A protein surface that mixes hydrocarbon with charge asks two things of a partner: side chains that cover its nonpolar patches, and a polar edge that leaves its acids and hydroxyls satisfied. The site considered here, on a YqaI-like protein from Bacillaceae, posed that problem to a nanobody. No experiment stands behind the structures or outcomes below; all are computed predictions.

Target sequence: MEHPLIARIMDTGYPVMNHLRNENTVDALGNDVFPEDEILVLEGQFFLVDSLSEESKEVLELLGATYEEAQ

Starting nanobody: QVQLVESGGGLVQPGGSLRLSCVASGFTSETFSNLILGWFRQAPGKEREGLSLIMQIGRPRTSYSDSVKGRFTISRDNAKNTVYLQMNSLKPEDTAVYYCVALDISSPGDDVYWGQGTQVTVSS

Computed backbone of the complex, before any changes:
């Protein structure tokens, strides 16, 4: 017996966690990000600094990215 | 082998328009789609200036520096592995060598690729 509400939860991915992991938990490239990790922020996206080469960081900075700490 | 090749530069009068193209070879279509692509310029005696970027990581986004916002438009054609910069209302201050850049920042081993540059001269 399957309740329609349960079926809807399964369809929406009841790990509503997909919804909850959007901010400061996974960066734009899929890296896990934890509190106090250094990130570069650009146009509403963020990137784990430790995953980037020095040249990538320089280019992102020149394009307007700013350093922040993940919360 | 990865290469970025710009074209479309030249001499144009103030108020004119140019369209720059940058063809990226050596990337698969999937890799190209995930690149962060941008345009920079450098005038003689000045520091390199970031102008615009385009990325599709997550939702599509574009960004522009204040110096070109409203006049320049970045776009891409993933089927042709090409990024464009449409430059309108050109001013003498836009005279520079223009470079495209591609960031392949997949983890691990991210790489930055630069084109050779194309000269844009805005003069009467």
């Amino acid at each position: 017996m399957e309740h329609p509400l349960i079926a809807r939860i399964m369809d929406t991915g009841y790990p509503v966690m997909n919804h909850l992991r959007n901010e400061n938990t996974v960066d734009a490239l899929g890296n896990d990000v934890f509190p106090e990790d250094e990130i570069l922020v650009l146009e509403g996206q963020f990137f784990l600094v430790d995953s980037l080469s020095e040249e990538s960081k320089e280019v992102l900075e020149l394009l307007g990215a700013t350093y922040e700490e993940a919360q | 082998q990865v290469q970025l090749v710009e074209s479309g530069g030249g001499l144009v009068q103030p108020g004119g328009s140019l369209r720059l193209s940058c063809v990226a070879s050596g990337f698969t279509s999937e890799t190209f789609s995930n690149l962060i692509l941008g345009w920079f310029r450098q005038a003689p005696g000045k520091e390199r200036e970031g102008l615009s970027l385009i990325m599709q990581i997550g939702r599509p986004r574009t960004s522009y520096s204040d110096s070109v916002k409203g006049r320049f438009t970045i776009s891409r054609d993933n089927a042709k592995n090409t990024v464009y910069l449409q430059m309108n209302s050109l001013k003498p201050e836009d005279t520079a060598v223009y470079y495209c850049v591609a960031l392949d920042i997949s983890s691990p081993g991210d790489d930055v690729y630069w084109g050779q540059g194309t000269q844009v001269t805005v003069s009467s």

Residues are numbered sequentially along each chain, without an antibody numbering scheme. In the starting design, which served as the first lead, binder Phe40 and Leu103 lay against the target's helical stretch around Val59. Binder Ile36 and Ile105 met the strand residue Phe47, while the CDR2 loop faced target Glu43 and Gln45.

## Trial 1: L53V and V112Y

The L53V, V112Y variant was predicted to lose affinity for the target. In the current lead, Leu53 of CDR2 touched target Leu42 and Leu63, and Val112 of CDR3 rested against helical Glu55 and Ser56. Tyrosine may have been too bulky beside that helix, but the variant could not be placed reliably, and neither mutation was tested alone.

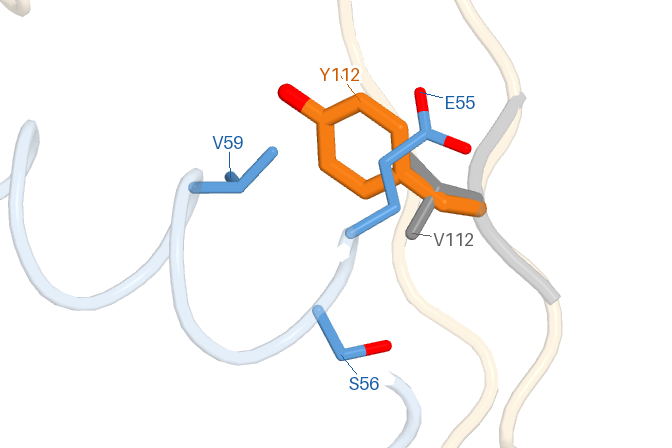
V112Y on the earlier design's pose near target Glu55, Ser56 and Val59, with the old side chain gray, the new one orange and target residues blue. Dashes in these pictures mark polar contacts in a single prediction; the text goes by what most predictions agree on, which may be fewer bonds.

## Trial 2: M55K, I57S and R61H

Together, M55K, I57S and R61H were expected to leave the nanobody less able to bind. Binder Met55 had contacted target Gln45, Ile57 had covered target Ala28, and Arg61 had hydrogen-bonded to the target backbone at Glu43. No dependable complex emerged, though making two hydrophobic CDR2 side chains polar plausibly weakened their packing.

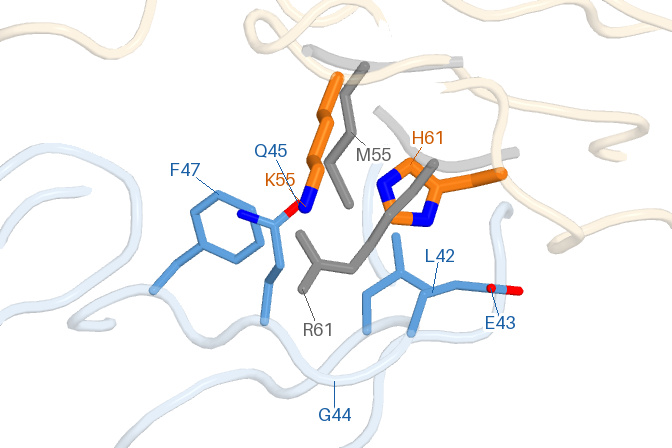
M55K and R61H beside target Leu42, Glu43, Gln45 and Phe47.

## Trial 3: V101F and V112Y

Following V101F and V112Y, predicted binding was reduced. Both binder valines had faced the target helix, Val101 grazing Val59 and Val112 meeting Glu55 and Ser56. The new geometry was uncertain, but aromatic rings may have needed more room than the helix allowed.

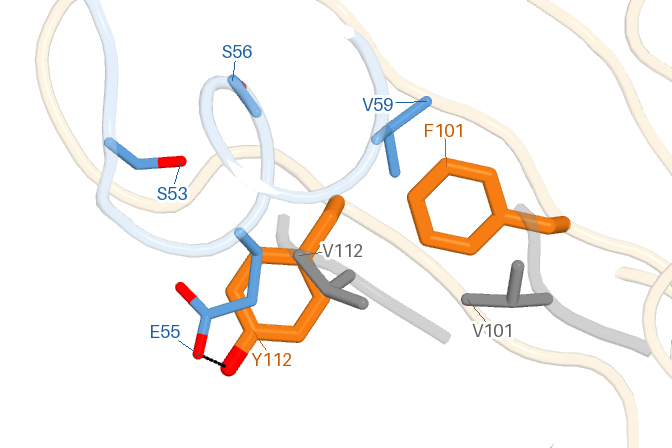
V112Y and V101F near target Ser53, Glu55, Ser56 and Val59.

## Trial 4: D110H

The D110H variant was predicted to keep roughly the affinity of the current lead, and was not adopted. Asp110 in CDR3 had hydrogen-bonded to target Ser53, whereas histidine made no lasting contact. That bond apparently contributed little net stability, as is common where water can supply a substitute.

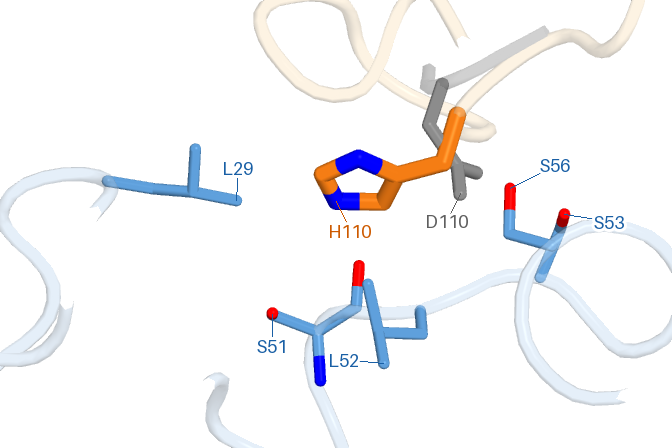
D110H near target Ser51, Leu52, Ser53 and Ser56.

## Trial 5: I57P and L103I

The I57P, L103I variant was modelled as less able to bind. Binder Ile57 had lain against target Ala28, and Leu103 of CDR3 against target Val59 and Leu60. Proline restricts the backbone, and isoleucine branches closer to it than leucine does. Either could have spoiled the fit, and no trustworthy structure distinguished between them.

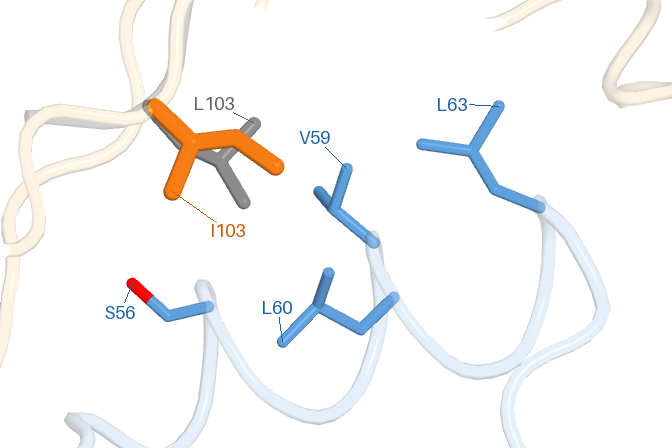
L103I on the earlier design's pose, with target Ser56, Val59, Leu60 and Leu63.

## Trial 6: M55H, I57V and D110I

After M55H, I57V and D110I, computed binding fell. The original binder residues had met target Gln45, Ala28 and Ser53, respectively; where their replacements lay was unclear. As in trial 2, flexible, nonpolar Met55 gave way to a more polar residue, a possible cause that was never isolated.

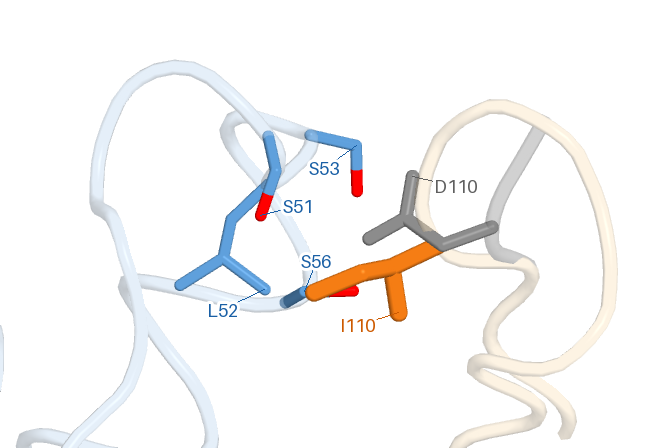
D110I on the earlier design's pose, with target Ser51, Leu52, Ser53 and Ser56.

## Trial 7: T62R and L103H

The T62R, L103H variant was predicted to suffer a large loss of affinity. Thr62 in CDR2 had only brushed target Glu43, while binder Leu103 had covered target Val59 and Leu60. Burying a polar imidazole against that hydrocarbon would probably be costly, although without a credible complex the arginine could not be excluded as a cause.

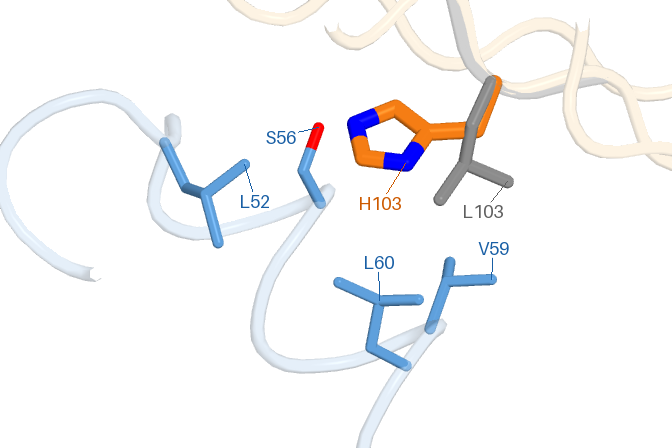
L103H on the earlier design's pose, with target Leu52, Ser56, Val59 and Leu60.

## Trial 8: I105L

I105L was expected to leave the nanobody better able to bind, and this variant became the current lead. Both isomers at this CDR3 position nestled among target Leu29, Phe47 and Leu52. With partners and volume unchanged, the gain presumably came from shape, leucine's more distant branch suiting the hydrophobic cluster.

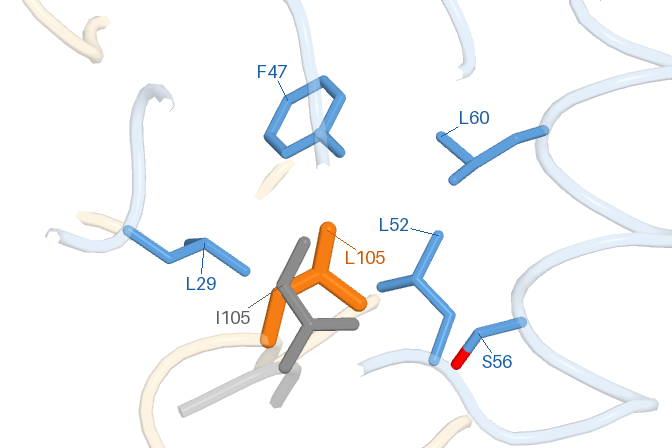
I105L among target Leu29, Phe47, Leu52 and Leu60.

## Trial 9: R61Q, T62V and D110F

Following R61Q, T62V and D110F, predicted binding was greatly reduced. In the current lead, Arg61 bonded to the backbone of target Glu43, Thr62 skimmed the same residue, and Asp110 hydrogen-bonded to target Ser53 and Ser56. A phenyl ring may have sat poorly among those serines, but the variant's placement was unresolved, as was each mutation's share.

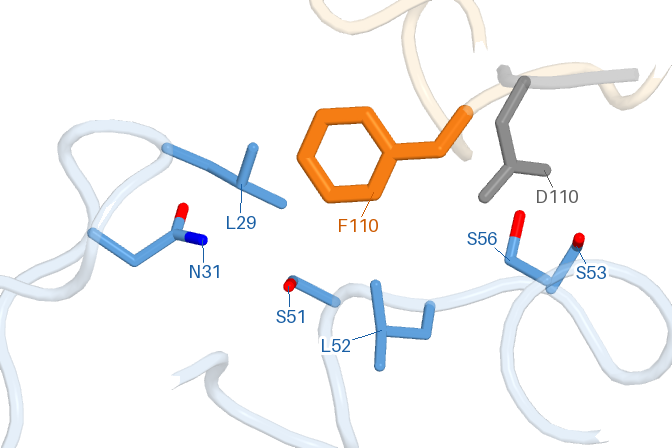
D110F near target Leu29, Leu52, Ser53 and Ser56.

## Trial 10: L53V, R61V and D110N

The L53V, R61V, D110N variant was predicted to gain affinity, and all three mutations were carried forward. Binder Val53 still reached target Leu42 and Leu63, and binder Met55 now touched Leu42 too. Val61 stayed against target Glu43 but lacked arginine's hydrogen bond and its contact with target Gln45. Asn110 lay against target Leu52, Ser53 and Ser56, with hydrogen bonds to the serines.

The added packing may have outweighed the losses, though no single mutation could be credited. The acceptance of L53V here also shifted suspicion for trial 1 toward V112Y.

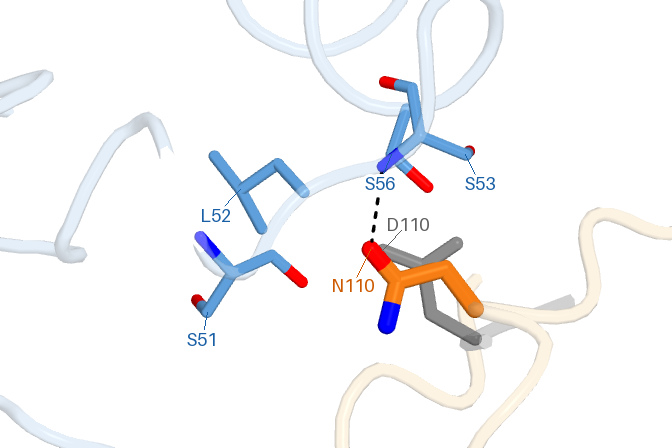
D110N beside target Ser51, Leu52, Ser53 and Ser56.

## Trial 11: G58P and V61T

With G58P and V61T, the nanobody was modelled as about equally able to bind, so the current lead stood. In CDR2, Pro58 contacted target Ala28 and Gln45, where glycine had scarcely reached the latter. Thr61 kept valine's contact with target Glu43 and added a hydrogen bond to Gln45. Binder Ile57, however, lost its Ala28 contact and its backbone bond to Gln45, perhaps cancelling the gains.

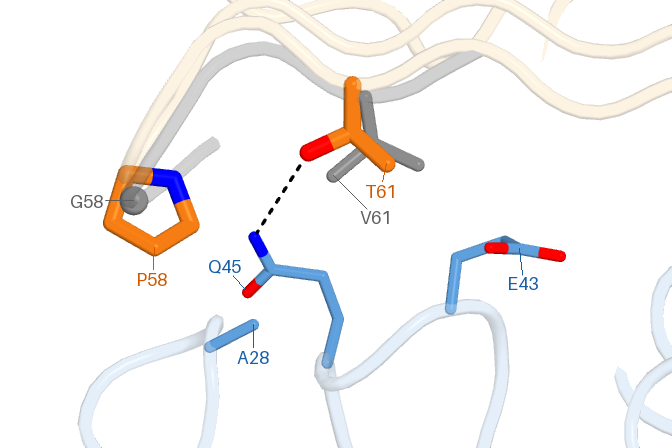
V61T and G58P beside target Ala28, Glu43 and Gln45.

## Trial 12: I36W

After I36W, computed binding dropped sharply. Ile36 in CDR1 had rested on target Phe47, and tryptophan extended to target Ala28 and Leu29 as well. Binder Asn110 gained a bond to the backbone of target Ser51, but CDR2 residues Val53, Ile57 and Val61 lost interactions with target Leu42, Gln45 and Glu43, respectively. The indole may have won local contact by levering CDR2 out of position.

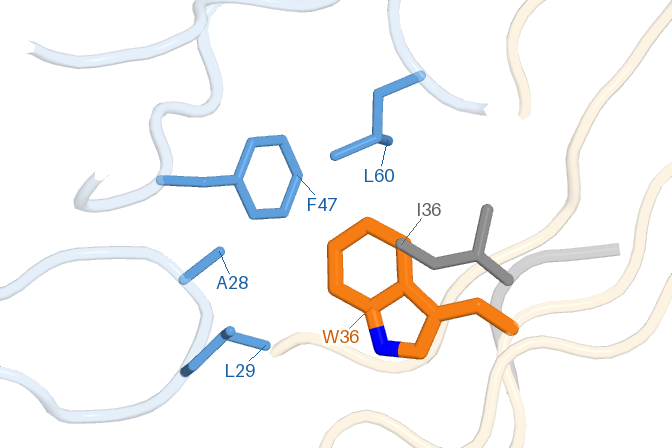
I36W near target Ala28, Leu29, Phe47 and Leu60.

## Trial 13: V101W

The V101W variant was predicted to have far lower affinity. In the current lead, Val101 sat directly against target Val59. Tryptophan yielded no convincing complex, but the result suggested little spare room beside the helix, consistent with the V101F-containing variant of trial 3.

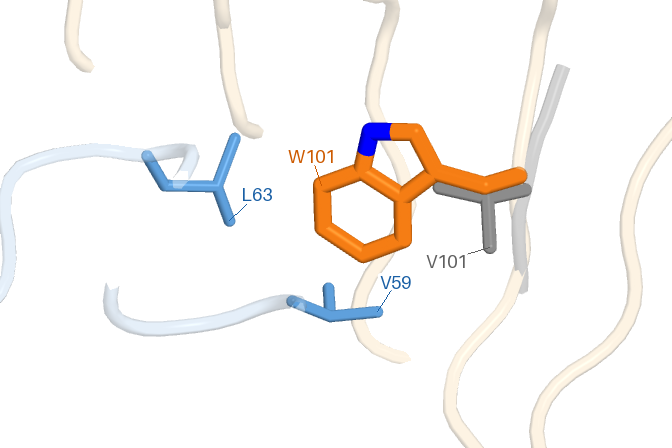
V101W beside target Val59 and Leu63.

## Trial 14: I57V

I57V was expected to leave the nanobody about as able to bind as before, and was not retained. Valine still covered target Ala28, although the backbone hydrogen bond to target Gln45 disappeared. Binder Asn110 also lost interactions with target Leu52, Ser53 and Ser56, suggesting that these contacts were dispensable.

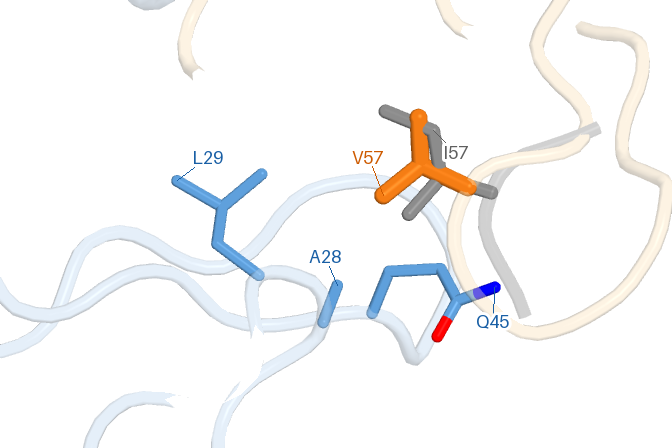
I57V beside target Ala28, Leu29 and Gln45.

## Trial 15: I57V, R59P and L105W

Following I57V, R59P and L105W, predicted binding was weakened. Binder Val57 touched target Gln45 instead of Ala28, and Pro59 in CDR2 lacked arginine's bond to the backbone of target Glu43. Binder Trp105 retained target Leu29 but lost Phe47 and Leu52. Since I57V alone was neutral, a poorly fitting indole or the proline was the likelier cause.

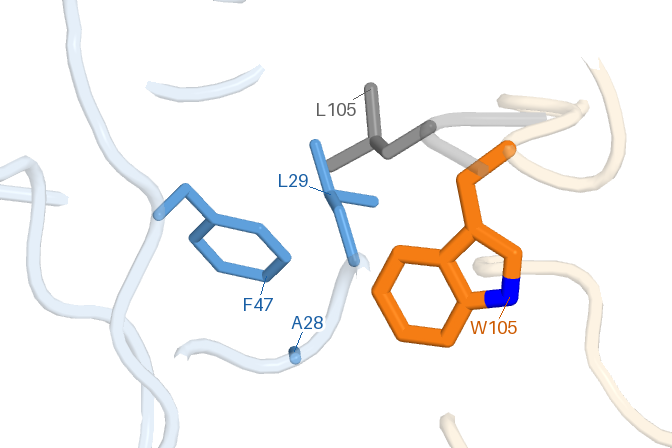
L105W near target Ala28, Leu29 and Phe47, with the old binder superimposed on the new pose.

## Trial 16: V61T and N110T

The V61T, N110T variant was predicted to gain affinity and became the current lead. Binder Thr61 touched target Glu43 as valine had. Thr110 gave up asparagine's contacts with target Leu52, Ser53 and Ser56, while neighbouring binder Asp111 formed hydrogen bonds to those serines. Its carboxylate may have been the better partner for them, although neither mutation was tested separately.

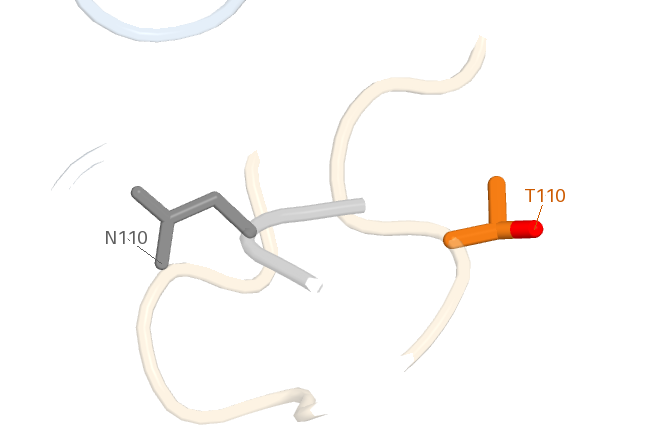
N110T, with the old binder superimposed on the new pose and no target residue near enough to draw.

## What the target wants from a binder

The best design was that of trial 16, carrying L53V, R61T, I105L and D110T relative to the start. Its predicted binding was far better than the starting nanobody's, and its interface was modelled with moderate confidence.

Final sequence: QVQLVESGGGLVQPGGSLRLSCVASGFTSETFSNLILGWFRQAPGKEREGLSVIMQIGRPTTSYSDSVKGRFTISRDNAKNTVYLQMNSLKPEDTAVYYCVALDLSSPGTDVYWGQGTQVTVSS

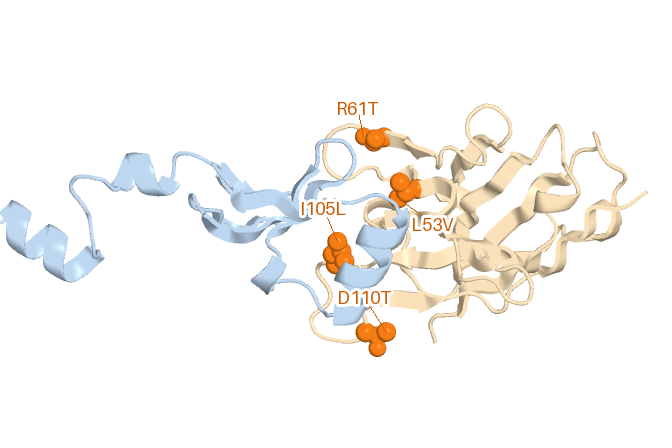
The final complex, with the target pale blue, the binder pale orange and side chains that differ from the start as orange spheres.

The predictions favoured a hydrophobic core of closely fitted side chains. Binder Val101 and Leu103, alongside the unvaried Phe40, covered the target helix around Val59, and leucine at 105 suited the target's Leu29, Phe47 and Leu52 cluster. Binder Ile36, Val53, Met55 and isoleucine or valine at 57 extended this nonpolar surface.

At the edge, the favoured design used compact polar residues: binder Thr61 and Ser63 against target Glu43, and Asp111 bonding to target Ser53 and Ser56. Binder Val112 and Trp114 met target Glu55, while position 110 needed no direct contact.

The predictions argued most clearly against tryptophan at binder positions 36 and 101. Combined mutations cast more tentative doubt on aromatic bulk at 105 and 112, and on polar replacements at 55 and 103. Throughout, fit appeared to matter more than side-chain size or any individual hydrogen bond.